# Shaping an antibody against the UPF0201 protein AArcMg_3524

A lone phenylalanine stood out at the binding site of the UPF0201 protein AArcMg_3524, an aromatic ring in a loop beside strands rich in acidic residues. The binder was an antibody Fv, edited step by step.

Target sequence: MTGVYRVDVEITAPVFDTEVTSRVADAITSIFPNADLEESFGEIRGEAHSLEHFSELLHRQEILDTARGEFFSNREGDVFSFALKKQAAFEGRVNFSVGEPDELGEIAVRVRVDEPTLEAYVDQVAPPTEDGRPVEG

Starting Fv: VH: EVQLVQSGAEVKKPGESLKISCKGSGYSASMFNIGWVRQMPGKGLEWMGIISLADSQKRYSPSFQGQVTISADKSITTAYLQWSSLKASDTAMYYCARLRIKNKKKKIHWGQGTLVTVSS VL: DIVMTQTPLSSPVTLGQPASISCRSSQSLLDSDGINRLYWLQQRPGQPPRLLIYEASNRASGVPDRFSGSGAGTDFTLKISRVEAEDVGVYYCMQKTPDTATFGGGTKVEIK

All structures were modelled, and all binding effects were predicted from them rather than measured. Numbering runs sequentially along each chain, without an antibody scheme. Each step began from the parent sequence, the best design up to that point.

## Step 1: Heavy-chain S28R+A54Y+K58V

Heavy-chain S28 in CDR-H1 rested against target E47, while A54 and K58 in CDR-H2 grazed target R45 and F41, respectively. The combination was predicted to hurt binding and was dropped.

The tyrosine packed against target R45, but the arginine only brushed target R112, a like charge. Heavy-chain M31 also lost its backbone hydrogen bond to target R45. Disturbing CDR-H1 may have outweighed the added packing.

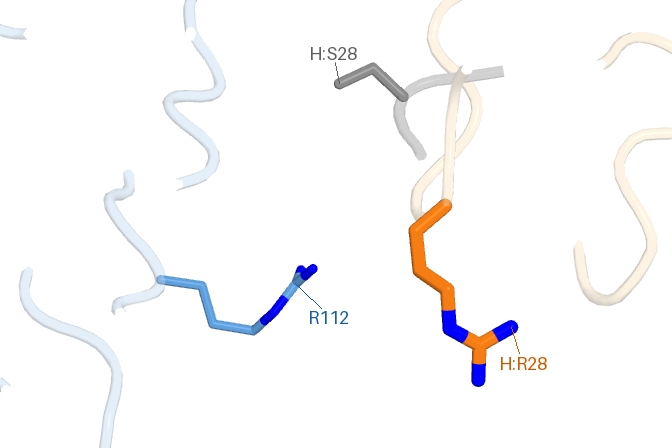
Heavy-chain S28R near target R112, with the old binder laid onto the new pose, the old side chain gray, the new one orange and the target blue. The close-ups each come from a single predicted structure, whose polar contacts are dashed; the text counts only contacts that most of the models share.

## Step 2: Heavy-chain S28P+F32N+K58W

Heavy-chain S28 lay against target E47, F32 skimmed target E38 and R45, and K58 grazed target F41. These edits left the predicted hold looser than that of the parent sequence, which was kept.

The proline met target D8, but heavy-chain M31 and N33 lost their hydrogen bonds to target R45. Those losses plausibly mattered, though no single edit could be blamed.

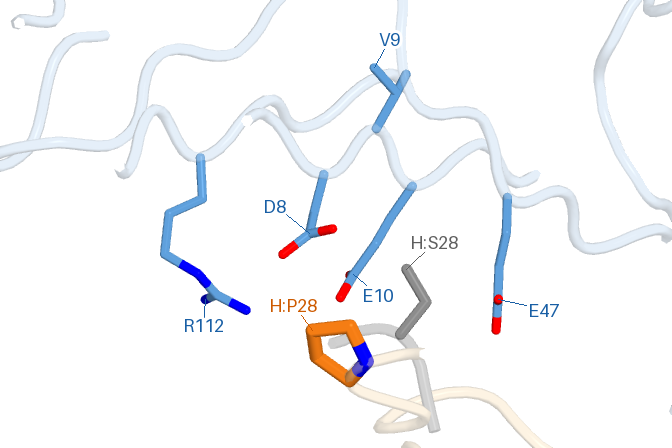
Heavy-chain S28P with target D8, V9, E10, E47 and R112.

## Step 3: Heavy-chain I101F

Heavy-chain I101 in CDR-H3 packed against target L37, and their backbones were hydrogen-bonded. Predicted engagement waned sharply, and isoleucine stayed.

The variant could not be placed reliably on the target. Perhaps the larger ring did not fit where the backbones approached so closely.

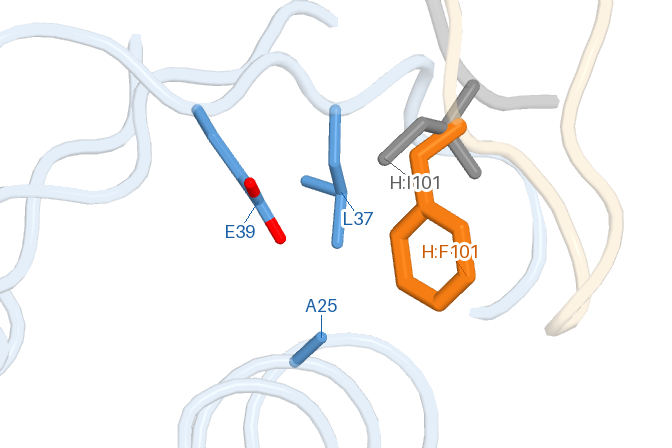
Heavy-chain I101F with target A25, L37 and E39.

## Step 4: Heavy-chain M31N+S52L and light-chain D99Y

Heavy-chain M31 lay against target E10 and R45, bonding to the latter through its backbone. Heavy-chain S52 also hydrogen-bonded to target R45 and, like light-chain D99, touched target F41. Together the edits badly hurt computed binding and were discarded.

No trustworthy pose emerged. Leucine cannot reproduce a serine hydroxyl's hydrogen bond, which offered one possible explanation.

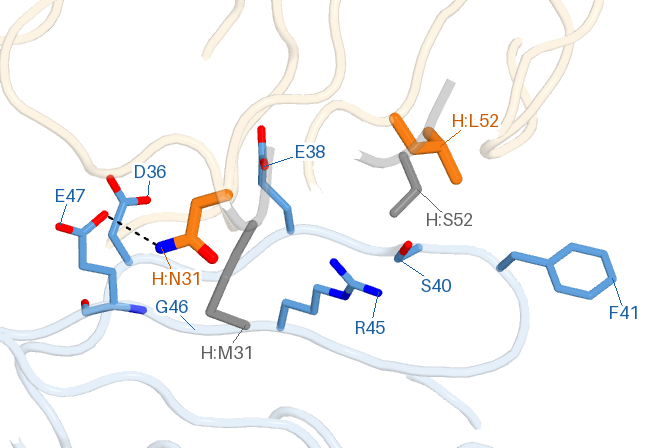
Heavy-chain M31N+S52L with target residues including E38, F41, R45 and E47.

## Step 5: Heavy-chain F32W

Heavy-chain F32 in CDR-H1 made only glancing contact with target E38 and R45. Tryptophan tightened the predicted hold and entered the parent sequence.

The new residue hydrogen-bonded to target E47. Tryptophan keeps an aromatic surface while adding an NH donor, which probably suited this acidic strand.

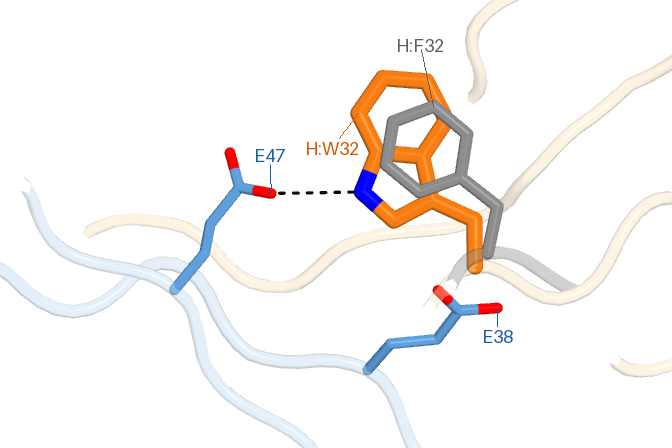
Heavy-chain F32W with target E38 and E47.

## Step 6: Heavy-chain R100Y

Heavy-chain R100 in CDR-H3 formed a salt bridge with target D36. Modelled engagement intensified, and the edit was carried forward.

Tyrosine packed against the same aspartate. With heavy-chain K102 also placed to pair with target D36, the arginine's charge may have been redundant in an already basic loop.

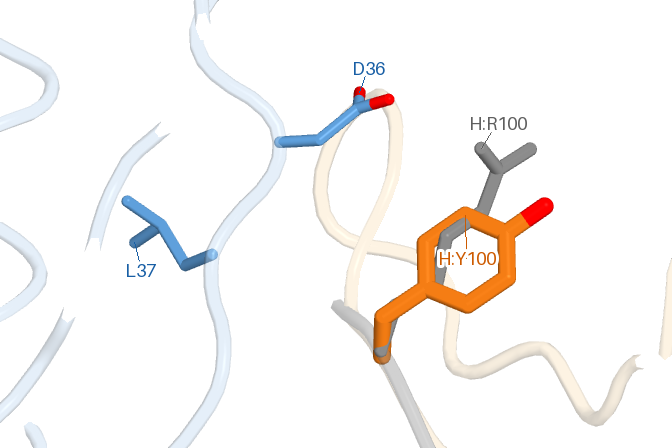
Heavy-chain R100Y with target D36 and L37.

## Step 7: Heavy-chain L99F

Heavy-chain L99 in CDR-H3 scarcely reached target E38. The edit was predicted to hurt binding, so leucine remained.

Phenylalanine made equally little contact, and hydrogen bonds appeared elsewhere, including between heavy-chain N33 and target E38. The contacts did not explain the decline.

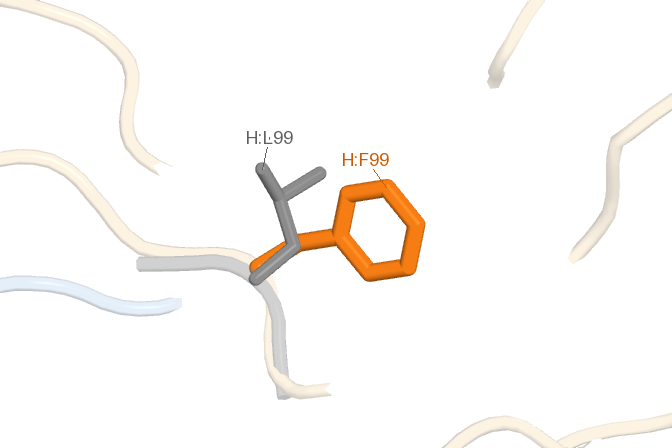
Heavy-chain L99F, with no target residue close enough to be drawn.

## Step 8: Heavy-chain R98Q

Heavy-chain R98 in CDR-H3 formed a salt bridge with target E38. Glutamine left the predicted hold far looser and was rejected.

It only brushed target E38, and heavy-chain Y27 and S28 shifted their contacts. A neutral amide cannot replace an ion pair, and this charge seemed much less dispensable than the one at heavy-chain position 100.

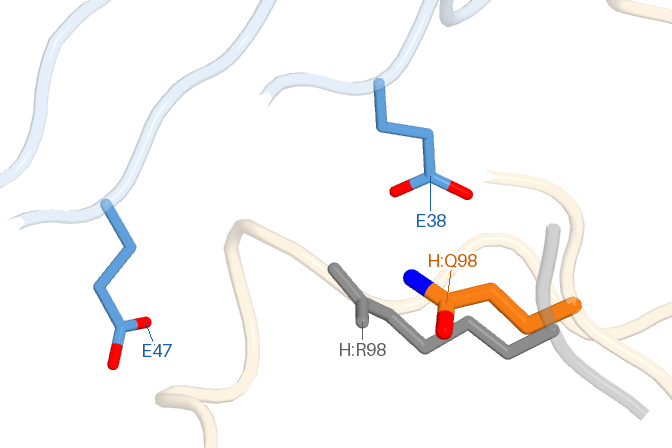
Heavy-chain R98Q with target E38 and E47.

## Step 9: Heavy-chain S28H+S30R+K58V

Heavy-chain S28 sat against target E47, while S30 and K58 grazed target E10 and F41, respectively. Predicted engagement strengthened, and all three edits joined the parent sequence.

The histidine nestled against target D8, V9 and E47 and hydrogen-bonded to the backbone of target A48. The arginine formed a salt bridge with target E10, despite the like charge of target R110 nearby, while the valine made no lasting contact. The CDR-H1 gains apparently outweighed losing the heavy-chain D55 salt bridge to target R45 and the packing of heavy-chain Y100 against target D36.

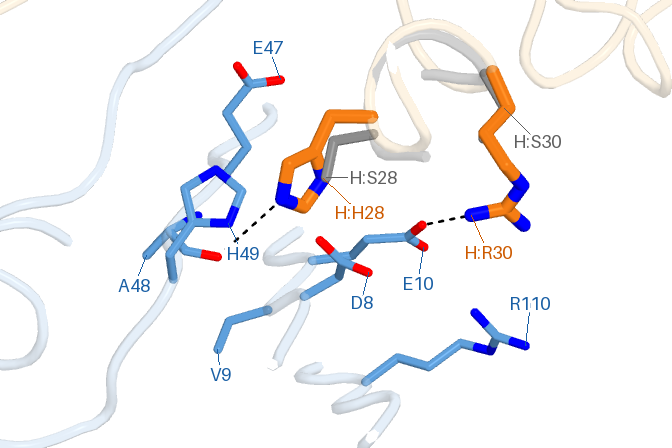
Heavy-chain S28H+S30R with target residues including D8, V9, E10, E47, A48 and R110.

## Step 10: Heavy-chain Y27L+R30G+I50V

Heavy-chain Y27 lay against target D8 and R112 and hydrogen-bonded to target R110. Heavy-chain R30 paired with target E10, and heavy-chain I50 touched target F41. The set hurt computed binding and was not kept.

Valine still met target F41, but leucine only skimmed target D8 and H49, and glycine offered no stable contact. The lost CDR-H1 interactions were the likelier cause.

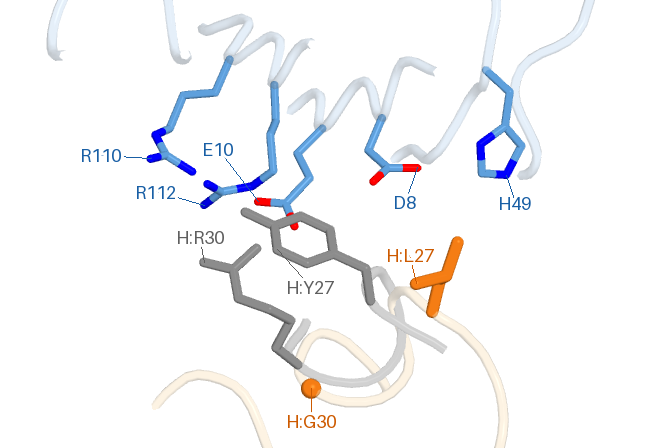
Heavy-chain Y27L+R30G with target D8, E10, H49, R110 and R112.

## Step 11: Light-chain R37Y

Light-chain R37 in CDR-L1 formed a salt bridge with target E39. The edit loosened the predicted hold, and the parent sequence stood.

Tyrosine found no consistent partner, and light-chain D33 lost its hydrogen bonds to the backbone of target T21 and S22. The salt bridge may have helped position CDR-L1 against that helix.

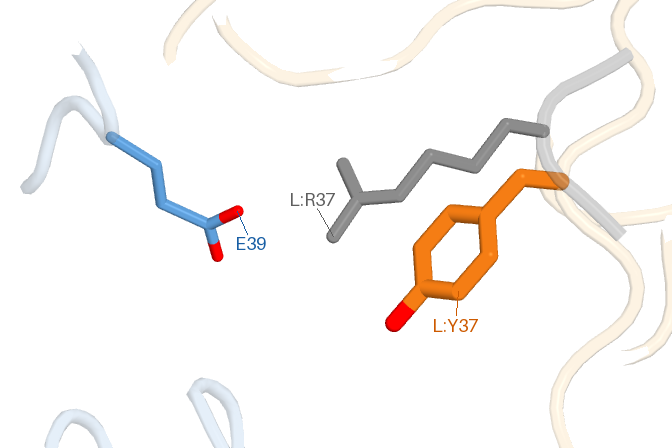
Light-chain R37Y with target E39.

## Step 12: Heavy-chain N33G+S52T+R59H

Heavy-chain N33 hydrogen-bonded to target S40 and R45 and, through its backbone, to target E38. Heavy-chain S52 bonded to target R45 and, with heavy-chain R59, flanked target F41. Modelled engagement fell steeply, and the edits were dropped.

Glycine kept only the backbone bond, threonine merely grazed target S40 and R45, and histidine made no lasting contact. Heavy-chain I50 and Q57 also came away from target F41. The damage probably reflected both lost hydrogen bonds and a less enclosed ring.

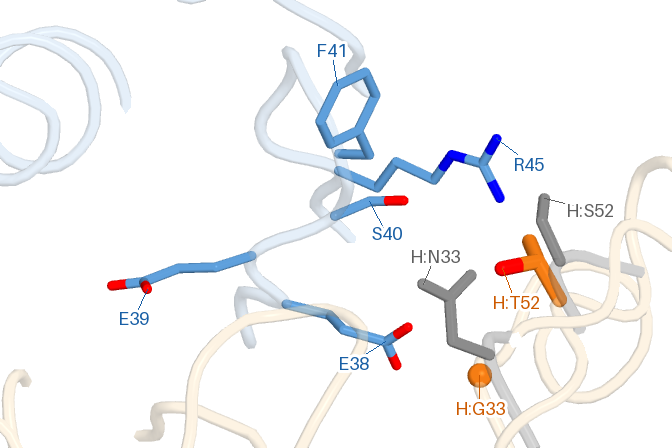
Heavy-chain N33G+S52T with target E38, E39, S40, F41 and R45.

## Step 13: Heavy-chain H28S+W32F+K102I

Heavy-chain H28 contacted target D8, V9, E47 and A48, W32 hydrogen-bonded to target E47, and K102 formed a salt bridge with target D36. The combination was predicted to hurt binding greatly and was discarded.

The restored serine and phenylalanine made only faint contacts, isoleucine touched target D36 without pairing its charge, and heavy-chain R30 lost its salt bridge to target E10. Withdrawing so many partners from acidic residues likely explained the drop.

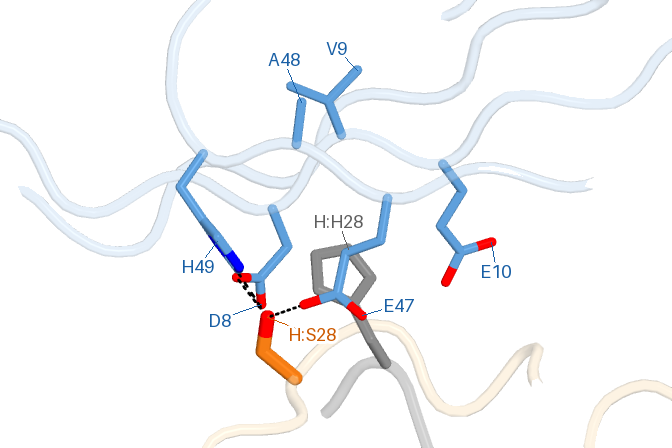
Heavy-chain H28S with target D8, V9, E10, E47, A48 and H49.

## Step 14: Light-chain D99Y

Light-chain D99 in CDR-L3 only brushed target F41 in the parent sequence. The edit left the predicted hold about as it was and was not adopted.

Tyrosine packed against target F41 and hydrogen-bonded to the backbone of target G42, without evident benefit. Its tolerance here suggested that the heavy-chain edits caused the decline in step 4, although the parent sequence had changed since.

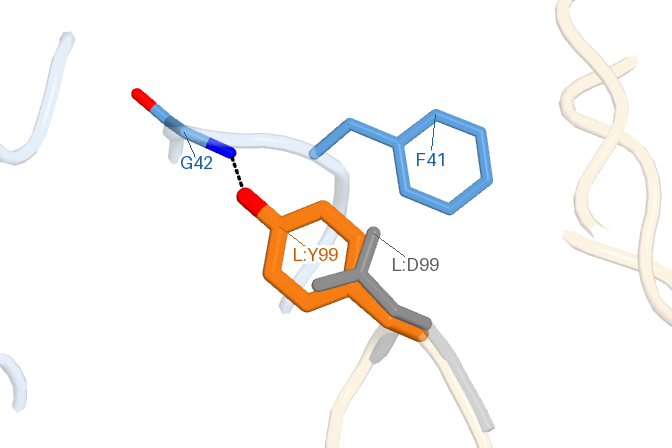
Light-chain D99Y with target F41 and G42.

## Step 15: Heavy-chain R30N

Heavy-chain R30 paired with target E10 while lying near target R110. Predicted engagement waned, so arginine stayed.

Asparagine held no stable contact, and salt bridges gained by heavy-chain D55 and R98 did not compensate. This isolated edit suggested that reaching target E10 was worth the nearby like charge.

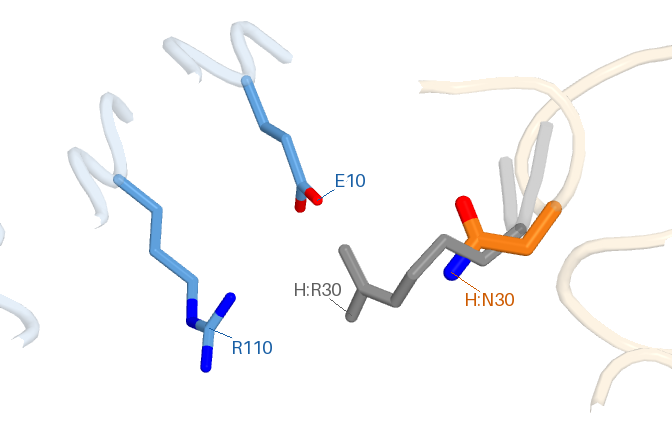
Heavy-chain R30N with target E10 and R110.

## What the target wants from a binder

The best design carried heavy-chain S28H+S30R+F32W+K58V+R100Y. It was predicted to bind far better than the starting Fv, with a confidently modelled interface.

Final Fv: VH: EVQLVQSGAEVKKPGESLKISCKGSGYHARMWNIGWVRQMPGKGLEWMGIISLADSQVRYSPSFQGQVTISADKSITTAYLQWSSLKASDTAMYYCARLYIKNKKKKIHWGQGTLVTVSS VL: DIVMTQTPLSSPVTLGQPASISCRSSQSLLDSDGINRLYWLQQRPGQPPRLLIYEASNRASGVPDRFSGSGAGTDFTLKISRVEAEDVGVYYCMQKTPDTATFGGGTKVEIK

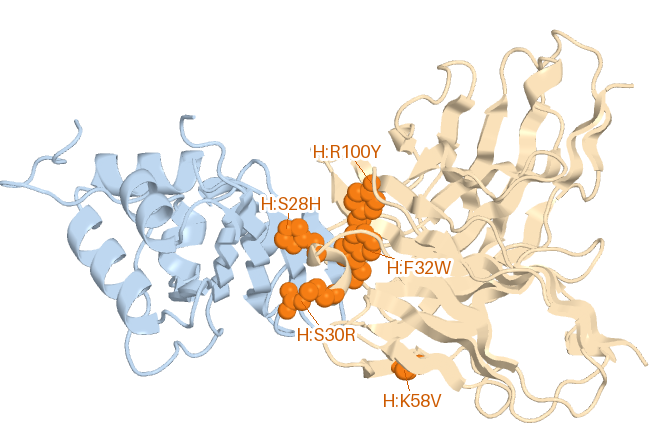
The whole final complex, with the target pale blue, the binder pale orange and side chains that differ from the start as orange spheres.

The predictions favored basic side chains facing the target's acids: heavy-chain R98 for E38, heavy-chain R30 for E10 and light-chain R37 for E39. Heavy-chain K102 probably served target D36 likewise, though it was never edited alone. Charge was not preferred everywhere, since tyrosine outdid arginine at heavy-chain position 100.

They also favored an aromatic hydrogen-bond donor, heavy-chain W32, at target E47, and the aliphatic heavy-chain I101 against target L37. Combined edits gave less direct support for the rings of heavy-chain Y27 and H28 near target D8, the small polar heavy-chain N33 and S52 at target R45, and close CDR-H2 packing around target F41.

The predictions argued against phenylalanine at heavy-chain positions 99 and 101, against neutralizing the partners of target E10, E38 and E39, and against combinations that broke the hydrogen bonds to target R45.